# Heavy- and light-chain contacts on an S24/S26-family peptidase domain

The binder covered a patch of the target built from β-strands and the loops between them. Hydrophobic side chains lay there among many arginines and a smaller number of acidic residues, so a binder had to bury greasy surface and also place its charges with care. The target was a Peptidase S24/S26A/S26B/S26C domain-containing protein, and the binder was an antibody Fv with a heavy chain (HC) and a light chain (LC). Structures and binding changes alike were computed by a model; none was measured.

Target sequence: MARGDRVLGWFPVRRVRVRGPSMAPTLADGDVVVVRRSRMPAAGDVVLVRWTSRPGQLSVKRAVRPVDGGWFVLGDNEFGSTDSRELGPAEVLGVVPWRLWPRPRRLPARTPR

Starting binder, the first parent sequence: VH: QVQLVQSGAEVKKPGSSVKVSCKASGGTSNNLDISWVRQAPGQGLEWMGWIISELGKTNYAQKFQGRVIITADESSNTAYMELNSLKSEDTAVYYCAKFEFPTKKKKGKKPFPRSVIWGQGTMVTVSS VL: DIVLTQTPLSLPVSLGDQASISCRSSQSLLHSNGNTRLHWYLQKPGQSPKLLIYKASNRASGVPDRFSGSGSGTDFTLKISRVEAEDLGVYFCSQGPGLTGTTFGAGTKLELK

Here is the predicted structure of the unmutated complex.
């Protein structure tokens, strides 16, 4: 992780608020999720990422496959997501196993139908 | 560097089905994230659907919902588009298309290229 | 559903002319993150479409700098500063996720007078 970036710096687990519609229906705008620091997700994991092409922008996406420079990631809302199809590889900062708010729920390892 | 090679032209009767193949070769990854677009003679392009093969996820344009089936066979690196209950207005050239995302980048080079790879097209003619 | 309306449908030119092609969207294409999902393609007779401009104003790989795209919101323009013979064909605007898009304009045929 970047040393000057404090998103997941010293803490192994953090809460993150979801912004935008990109992970609908899995996650909605305003949902609060748990992020566990990890650079090694599995395909299908929900992940917190940083974009090389847009430094300082963080996103919650679904990991699809490793690529040169990070991971190819997609939003579950295929039409409402700006993701690797447009931004290229993303650096995975952590995995997102749970939504905490509005109601605690384990997140599925693949996109809902 | 990636190439998409589609199956040959087909002539079909109304009410039948067609299955067009799109084989990917020459790329640095085995993904089959394929979009399908058709073009009726003398007309514009019409998106039909796509598949994200590693997630097993498809999305179909509303117009084709219930008639189109898009699949992928990773062992043969081939995607398929099947269109059922053919009508004369389904006469078109059918294209597959792919965003190529290299698995390795050259150090010190500009960011990964922005391009879309298209198959050569498959003419499907539906006539009685 | 989003409708893209191109004007003109036919644009006769002489070589060396400046050409300008318009694409109007029935809805704003400005995404909440500032991303604009409007792309331009050229299709020459008997060929597959070729990406020229992505995200309103960015030239695709290998596209000459005489091509430029502009606009935001609902009104977009493709300009060719000096038409060459290789530029003749049908130009489509496209909108949607990825660079192929999911909605296409009807096309503008650039042809010699």
């Amino acid at each position: 992780m970047a040393r000057g970036d404090r998103v997941l710096g010293w803490f192994p687990v953090r809460r993150v608020r979801v912004r935008g519609p990109s992970m609908a229906p899995t996650l909605a705008d305003g949902d609060v999720v748990v992020v566990r620091r990890s650079r090694m997700p599995a395909a299908g994991d929900v992940v917190l990422v940083r974009w090389t092409s847009r430094p300082g922008q963080l996103s919650v996406k679904r990991a699809v496959r490793p690529v040169d420079g990070g991971w190819f990631v997609l939003g579950d809302n295929e039409f409402g997501s700006t993701d690797s199809r447009e931004l290229g590889p993303a650096e995975v900062l952590g995995v997102v196993p749970w939504r905490l708010w509005p109601r605690p729920r384990r997140l599925p390892a693949r996109t809902p139908r | 560097q990636v190439q998409l090679v589609q199956s040959g032209a087909e002539v079909k009767k109304p009410g039948s089905s067609v299955k067009v193949s799109c084989k990917a070769s020459g790329g640095t990854s085995n993904n089959l994230d394929i979009s399908w677009v058709r073009q009726a003679p003398g007309q514009g392009l019409e998106w039909m659907g796509w598949i994200i093969s590693e997630l097993g996820k498809t999305n179909y344009a509303q117009k084709f919902q219930g008639r189109v089936i898009i699949t992928a066979d990773e062992s043969s690196n081939t995607a398929y588009m099947e269109l059922n209950s053919l009508k004369s207005e389904d006469t078109a050239v059918y294209y597959c298309a792919k965003f190529e995302f290299p698995t390795k980048k050259k150090k010190g080079k500009k960011p990964f290229p922005r391009s879309v790879i298209w198959g050569q097209g498959t003419m499907v003619t539906v006539s009685s | 559903d989003i409708v893209l309306t191109q004007t003109p449908l036919s644009l006769p030119v002489s070589l060396g002319d400046q050409a300008s092609i318009s694409c109007r969207s029935s809805q704003s294409l400005l995404h909440s993150n500032g991303n604009t999902r409007l792309h331009w393609y050229l299709q020459k007779p008997g060929q597959s479409p070729k990406l020229l401009i992505y995200k309103a104003s960015n030239r695709a790989s290998g596209v000459p700098d005489r091509f430029s795209g502009s606009g935001s919101g609902t009104d977009f323009t493709l300009k060719i500063s000096r038409v060459e013979a290789e530029d003749l064909g049908v130009y489509f605007c496209s909108q949607g996720p990825g660079l192929t898009g999911t909605t296409f304009g009807a096309g503008t045929k650039l042809e010699l007078k």

Residues are numbered sequentially along each chain shown. In the starting design, HC Asp33 and Glu54 formed salt bridges with target Arg65, HC Lys57 paired with target Glu78, and LC Arg37 paired with target Glu86. HC Ile52, Leu55 and Phe101 supplied hydrophobic contacts.

## The heavy-chain loops around Arg65 and Glu78

The first mutant combined HC N31L + P102T. Asn31, in CDR-H1, lay against target Arg65, while Pro102, in CDR-H3, made only slight contact with target Asp68. The mutant was predicted to bind worse, and the parent sequence was retained. The model did not settle on a reliable placement for it, so its new contacts cannot be read. Leucine offers nothing polar to a charged arginine, which may have contributed.

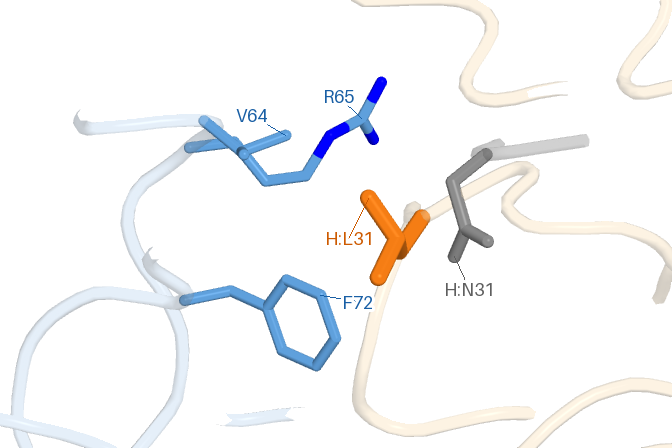
Close-up of HC N31L near target Val64, Arg65 and Phe72, with the old side chain in gray, the new one in orange and the target's residues in blue. These views use one predicted model apiece and draw its polar contacts as dashes; the text goes by what most predictions agree on, which may be fewer bonds.

The next mutant carried HC K57R + F112W. Lys57, in CDR-H2, paired with target Glu78 and hydrogen-bonded to the backbone of Asp76; Phe112, in CDR-H3, packed against Leu87 and Gly88. This pair of swaps was predicted to be helpful and became the new parent sequence. Arg57 formed salt bridges with both Asp76 and Glu78 and reached the backbone of Gly75. Trp112 packed against Val67, Phe72, Gly88 and Pro89. Arginine kept the positive charge that suits this acidic spot, and tryptophan offered a larger aromatic surface, though the two effects cannot be separated.

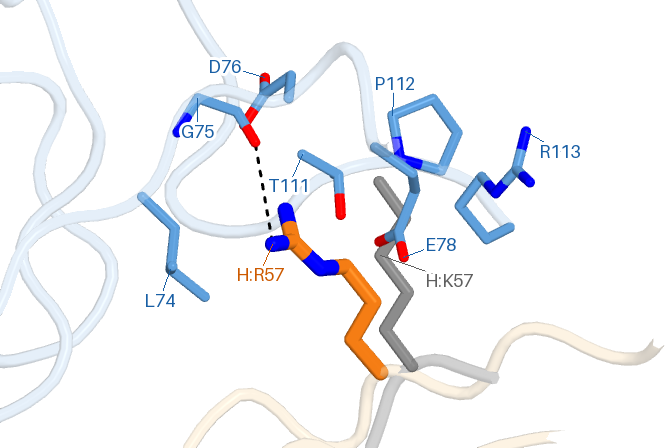
Close-up of HC K57R with target Leu74, Gly75, Asp76, Glu78, Thr111, Pro112 and Arg113.

Attention then moved to the light chain with N33S + T100E. Asn33, in CDR-L1, packed against target Thr82 and hydrogen-bonded to it; Thr100, in CDR-L3, had no steady contact. The swaps were predicted to be harmless, with binding about equal to the parent's, which stayed in place. Ser33 kept both contacts with Thr82 and added a hydrogen bond from its own backbone to Arg54, while Glu100 still touched nothing steadily. Serine is also small and polar, which probably explains why it could stand in for asparagine.

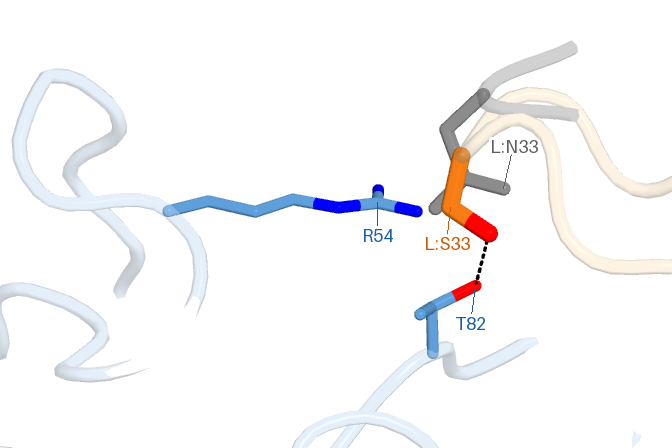
Close-up of LC N33S beside target Arg54 and Thr82.

HC N30S + D33E returned to CDR-H1. Asn30 made no steady contact, whereas Asp33 held a salt bridge with target Arg65. The mutant was predicted to bind worse, and the parent sequence did not change. Yet Glu33 preserved the salt bridge and also packed against Phe72, and Ser30 remained without contact. The contacts do not explain the loss.

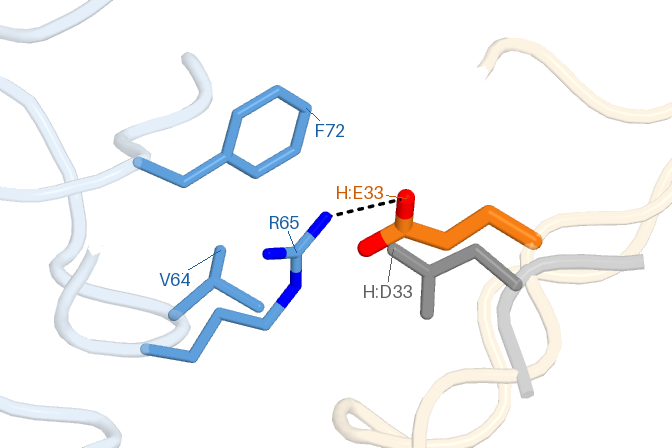
Close-up of HC D33E with target Val64, Arg65 and Phe72.

Four heavy-chain swaps followed together: N31D + R57N + T58Y + K110R. Asn31 packed against target Arg65, and Arg57 held its salt bridges with Asp76 and Glu78; Thr58 and Lys110 had no steady contact. The combination was predicted to be strongly harmful, so it was set aside. No dependable pose emerged from which to read new contacts. Asparagine at position 57 has no charge to offer the two acidic residues, a plausible part of the loss, but none of the four swaps was tested alone.

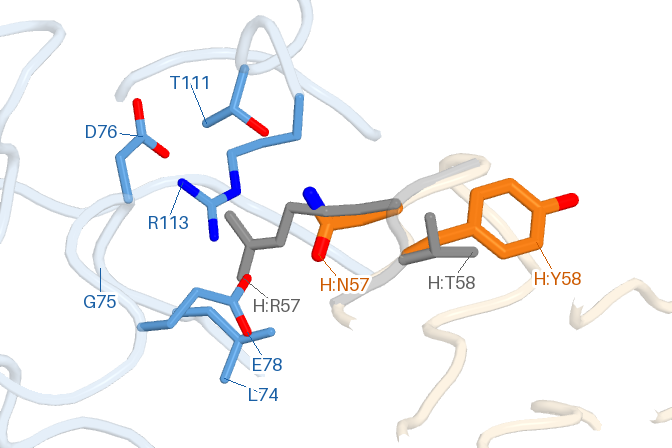
Close-up of HC R57N and T58Y, laid onto the parent's pose, with target Leu74, Gly75, Asp76, Glu78, Thr111 and Arg113.

## The strand at Leu74 and the light-chain side at Glu86

The next mutant paired HC I52V with LC G101W. Ile52, in CDR-H2, packed against target Leu74, and Gly101, in CDR-L3, had no steady contact. The mutant was predicted to bind better, and it became the parent sequence. Val52 still packed against Leu74, as expected of another aliphatic side chain. Trp101 made no steady contact of its own, but the whole pose shifted: LC Asn33 now hydrogen-bonded to Glu86, and LC Thr100 packed against Arg85. Why this improved the prediction is not clear from the contacts.

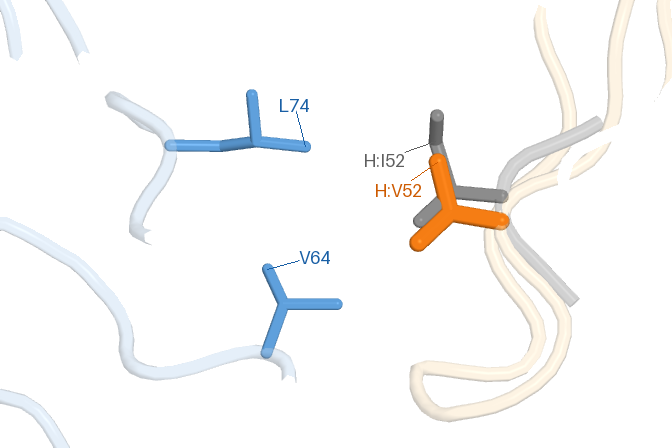
Close-up of HC I52V against target Val64 and Leu74.

LC N33S was then tried again, this time with N35I. Asn33 hydrogen-bonded to target Thr82 and Glu86, and Asn35 also hydrogen-bonded to Glu86. The model predicted better binding, and both swaps were carried forward. Ser33 kept Thr82 and regained the backbone hydrogen bond to Arg54, while Ile35 packed against Glu86. Elsewhere, HC Trp50 came to rest on Leu74. Ile35 may have helped by adding hydrophobic bulk, since N33S had seemed neutral in its earlier pairing.

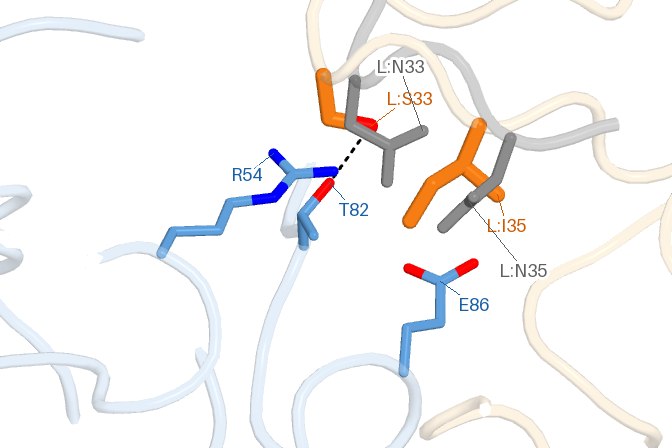
Close-up of LC N33S and N35I with target Arg54, Thr82 and Glu86.

A broader mutant joined HC N31S + D33E + E54V to LC I35L. Asn31 packed against target Arg65; Asp33 and Glu54 both formed salt bridges with it, and Glu54 also lay against Val64. LC Ile35 packed against Glu86. Together the swaps were predicted to be helpful, and the mutant became the parent sequence. The pose shifted again. Ser31 stayed on Arg65, Glu33 kept its salt bridge there, and Val54 packed against Ala43 and Val64 while its backbone hydrogen-bonded to Arg110. Leu35 now covered Arg54, Glu86 and Leu87. A likely reason is that Val54 suited its hydrophobic neighbors while Glu33 preserved the charge pairing, but no single swap can be credited.

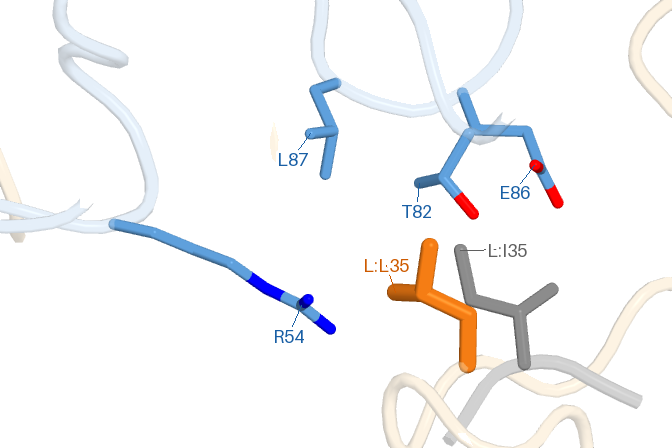
Close-up of LC I35L with target Arg54, Thr82, Glu86 and Leu87.

HC G56D + LC R37Q tested two charges. Gly56 only grazed target Thr111 and Arg113, while Arg37 packed against Glu86 and formed a salt bridge with it. The mutant was predicted to be harmless, about level with the parent, which was kept. Asp56 gained a salt bridge with Arg113; Gln37 kept its packing on Glu86 but replaced the salt bridge with a hydrogen bond. The charge pair gained may have offset the one lost.

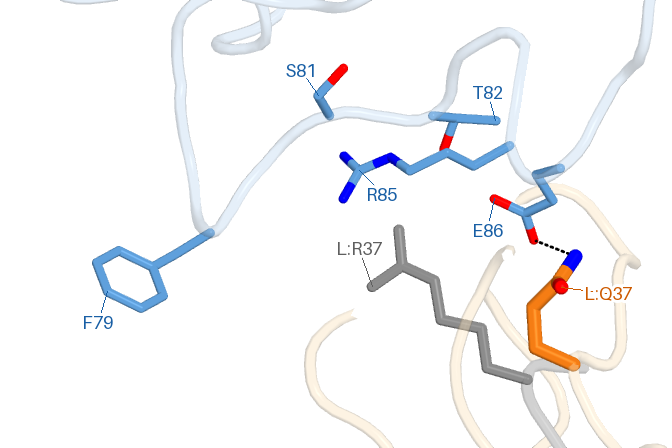
Close-up of LC R37Q with target Phe79, Ser81, Thr82, Arg85 and Glu86.

## The arginines beneath the light chain and the tip of CDR-H3

HC S31D was combined with LC S33R + G34S + G98R. Ser31 packed against target Arg65, the backbone of Ser33 hydrogen-bonded to Arg54, and the two glycines lightly touched Arg54 and Arg85 respectively. Worse binding was predicted, and the parent sequence stood. Asp31 still packed against Arg65, but Arg33 merely brushed Arg54 and Gln57, and Ser34 lost its contact. Arg98 did hydrogen-bond to the backbone of Arg85. Extra positive charge beside target arginines is a likely drawback, though four swaps were mixed here.

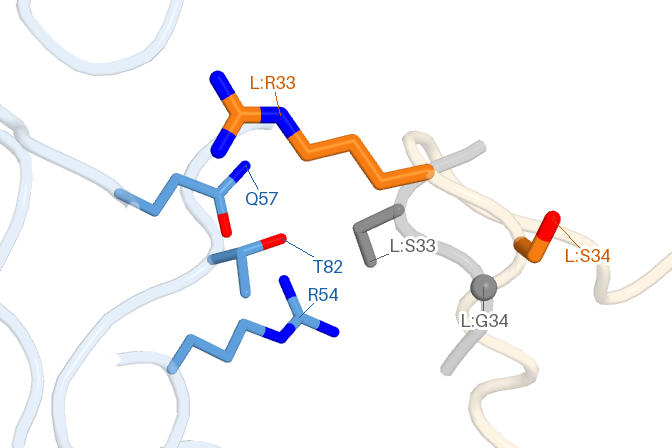
Close-up of LC S33R and G34S with target Arg54, Gln57 and Thr82.

In CDR-H3, HC G108S + R114K followed. Gly108 had no steady contact, and the side chain of Arg114 hydrogen-bonded to the backbone of target Arg85. The pair was predicted to be harmless, and the parent was left as it was. Lys114 made the same hydrogen bond, consistent with its similar length and charge, and Ser108 remained free of the target.

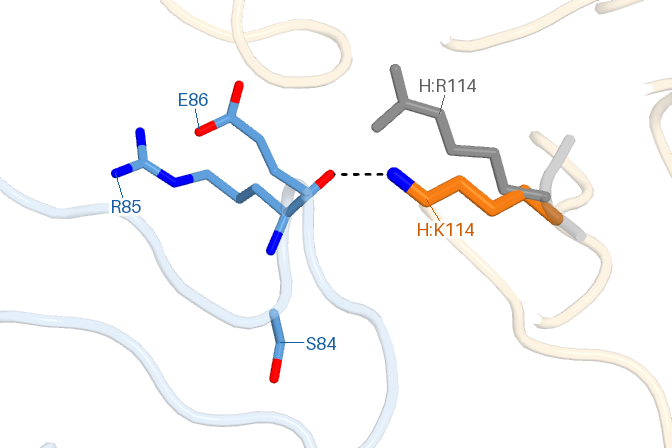
Close-up of HC R114K with target Ser84, Arg85 and Glu86.

HC W112Y was next joined to LC L35N + P97Y + T100E. Trp112 packed against target Gly69 and Pro89, Leu35 covered Arg54, Glu86 and Leu87, Pro97 lay on Arg85 and Glu86, and Thr100 packed against Arg85 and hydrogen-bonded to it. The mutant was predicted to bind worse and was not adopted. Tyr112 contacted Thr52 and Pro89, and Tyr97 gained a hydrogen bond to the backbone of Ser81. But Asn35 kept only Glu86, Glu100 barely met Arg85, and HC Trp50 lost Glu78. Less hydrophobic cover at LC position 35 is one possible cause among several.

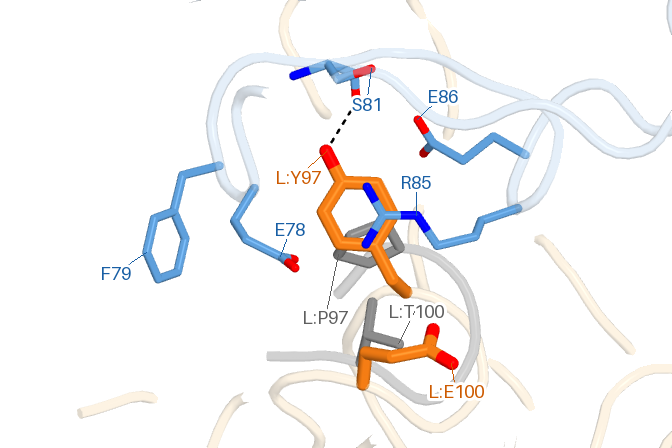
Close-up of LC P97Y and T100E with target Glu78, Phe79, Ser81, Arg85 and Glu86.

A smaller light-chain mutant, L35N + T100P, changed the same Leu35 and Thr100, with the contacts just described. It too was predicted to be harmful, and the parent sequence remained. Asn35 touched its former neighbors only weakly, Pro100 no longer hydrogen-bonded to Arg85, and LC Trp101 lost its hydrogen bond to Glu78. Asparagine's smaller, polar side chain again seems a poor replacement for leucine, although the proline may share the blame.

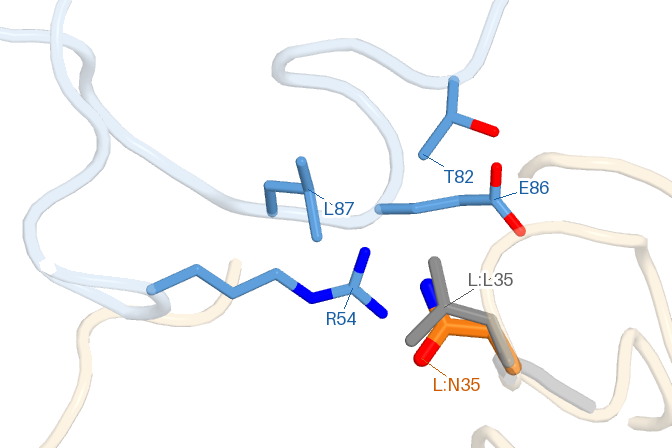
Close-up of LC L35N with target Arg54, Thr82, Glu86 and Leu87.

## The outer contacts at Asp68, Arg85 and Arg62

HC K104Q + LC G98N came next. Lys104 packed against target Asp68, and Gly98 made slight contact with Arg85. Predicted binding was essentially unchanged, and the parent was retained. Gln104 lost its steady contact, whereas Asn98 packed against Arg85 and hydrogen-bonded to its backbone. That polar gain may have balanced the loss at Asp68.

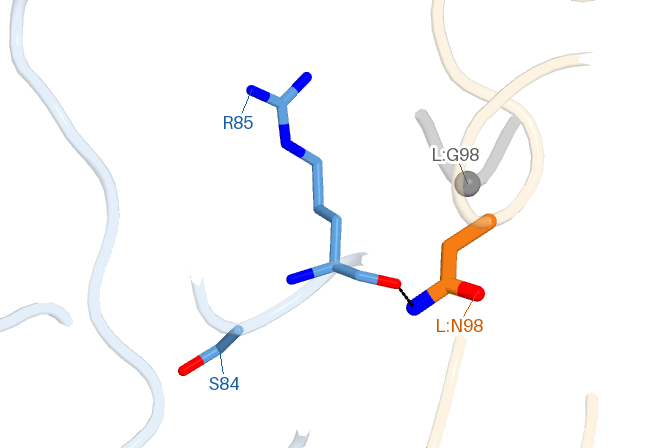
Close-up of LC G98N with target Ser84 and Arg85.

HC L55R + W112Y changed two hydrophobic positions. Leu55 packed against target Arg62, and Trp112 against Gly69 and Pro89. The mutant was predicted to bind far worse, leaving the parent in place. Arg55 formed a salt bridge with Glu78 and packed against Asp76, but it also stayed against Arg62; Tyr112 kept only Pro89. Like charges at Arg62 may have outweighed the new salt bridge, though W112Y could also have contributed.

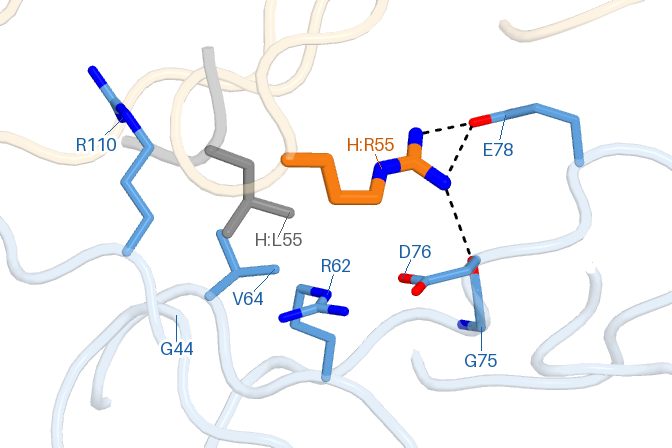
Close-up of HC L55R with target Gly44, Arg62, Val64, Gly75, Asp76, Glu78 and Arg110.

HC F99Y + K104D was combined with LC G34D + T100H. Phe99 lightly touched target Arg65, Phe72, Ser84 and Arg85; Lys104 packed against Asp68; Gly34 grazed Arg54; and Thr100 packed against Arg85 and hydrogen-bonded to it. This mutant was predicted to bind worse, and the parent sequence was kept. Tyr99 and Asp34 made only weak contacts, Asp104 made none that lasted, and His100 moved to Glu78, where HC Trp50 lost its hold. An acidic residue at position 104 probably suits nearby Asp68 poorly, but the other swaps cloud the cause.

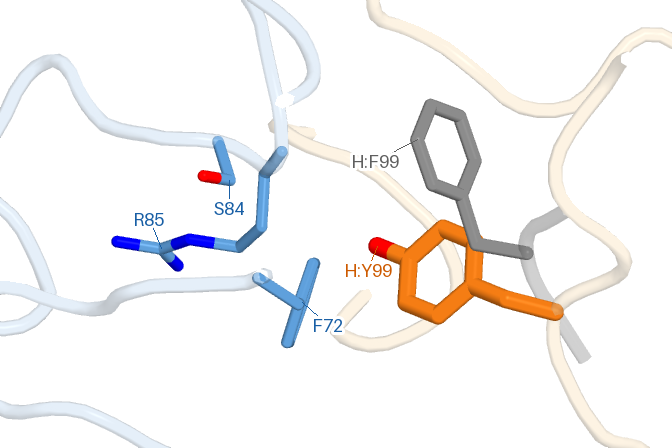
Close-up of HC F99Y with target Phe72, Ser84 and Arg85.

The best design overall was therefore the mutant that introduced HC N31S + D33E + E54V and LC I35L, together with the swaps it had inherited. It was predicted to bind far better than the starting design.

Final sequence: VH: QVQLVQSGAEVKKPGSSVKVSCKASGGTSNSLEISWVRQAPGQGLEWMGWIVSVLGRTNYAQKFQGRVIITADESSNTAYMELNSLKSEDTAVYYCAKFEFPTKKKKGKKPWPRSVIWGQGTMVTVSS VL: DIVLTQTPLSLPVSLGDQASISCRSSQSLLHSSGLTRLHWYLQKPGQSPKLLIYKASNRASGVPDRFSGSGSGTDFTLKISRVEAEDLGVYFCSQGPGLTWTTFGAGTKLELK

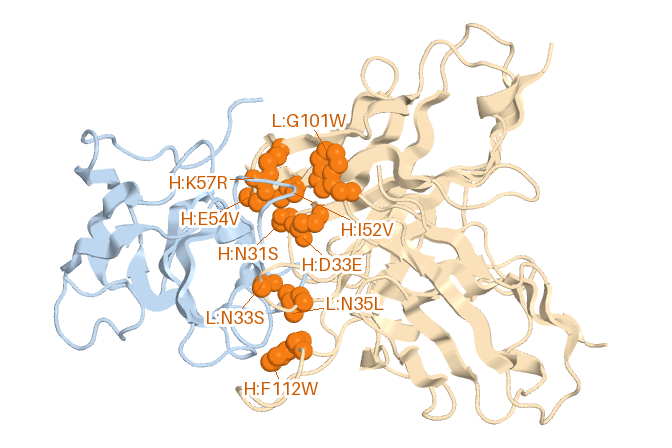
The whole final complex, with the target in pale blue, the binder in pale orange and the side chains that differ from the start as orange spheres.

## What this target wants from a binder

The predictions favor a hydrophobic center framed by well-placed charges. In the heavy chain, position 57 needs a positive side chain for target Asp76 and Glu78, and position 33 an acidic one for Arg65; glutamate there appeared in both a worse and a better mutant, so its advantage over aspartate is unsettled. Positions 52 and 54 accept valine against Leu74 and Val64, and position 55 is best left as leucine. Tryptophan is the safest choice at position 112, since tyrosine appeared only in mutants predicted to be worse.

In the light chain, position 35 favors an aliphatic side chain: asparagine there accompanied two losses. Serine serves well at position 33, and threonine at position 100 is worth keeping once it contacts Arg85. Trp101 belongs to the best design and ended up contacting Glu78 and Phe79, but its own contribution was never isolated.

Some positions tolerate change: glutamine at LC 37, lysine at HC 114 and asparagine at LC 98 were all predicted to be harmless in their pairings. The main things to avoid are added positive charge beside target Arg54, Arg62 or Arg85, loss of positive charge near Asp76 and Glu78, and negative charge near Asp68. Because most swaps were made in groups, these remain expectations to test one at a time.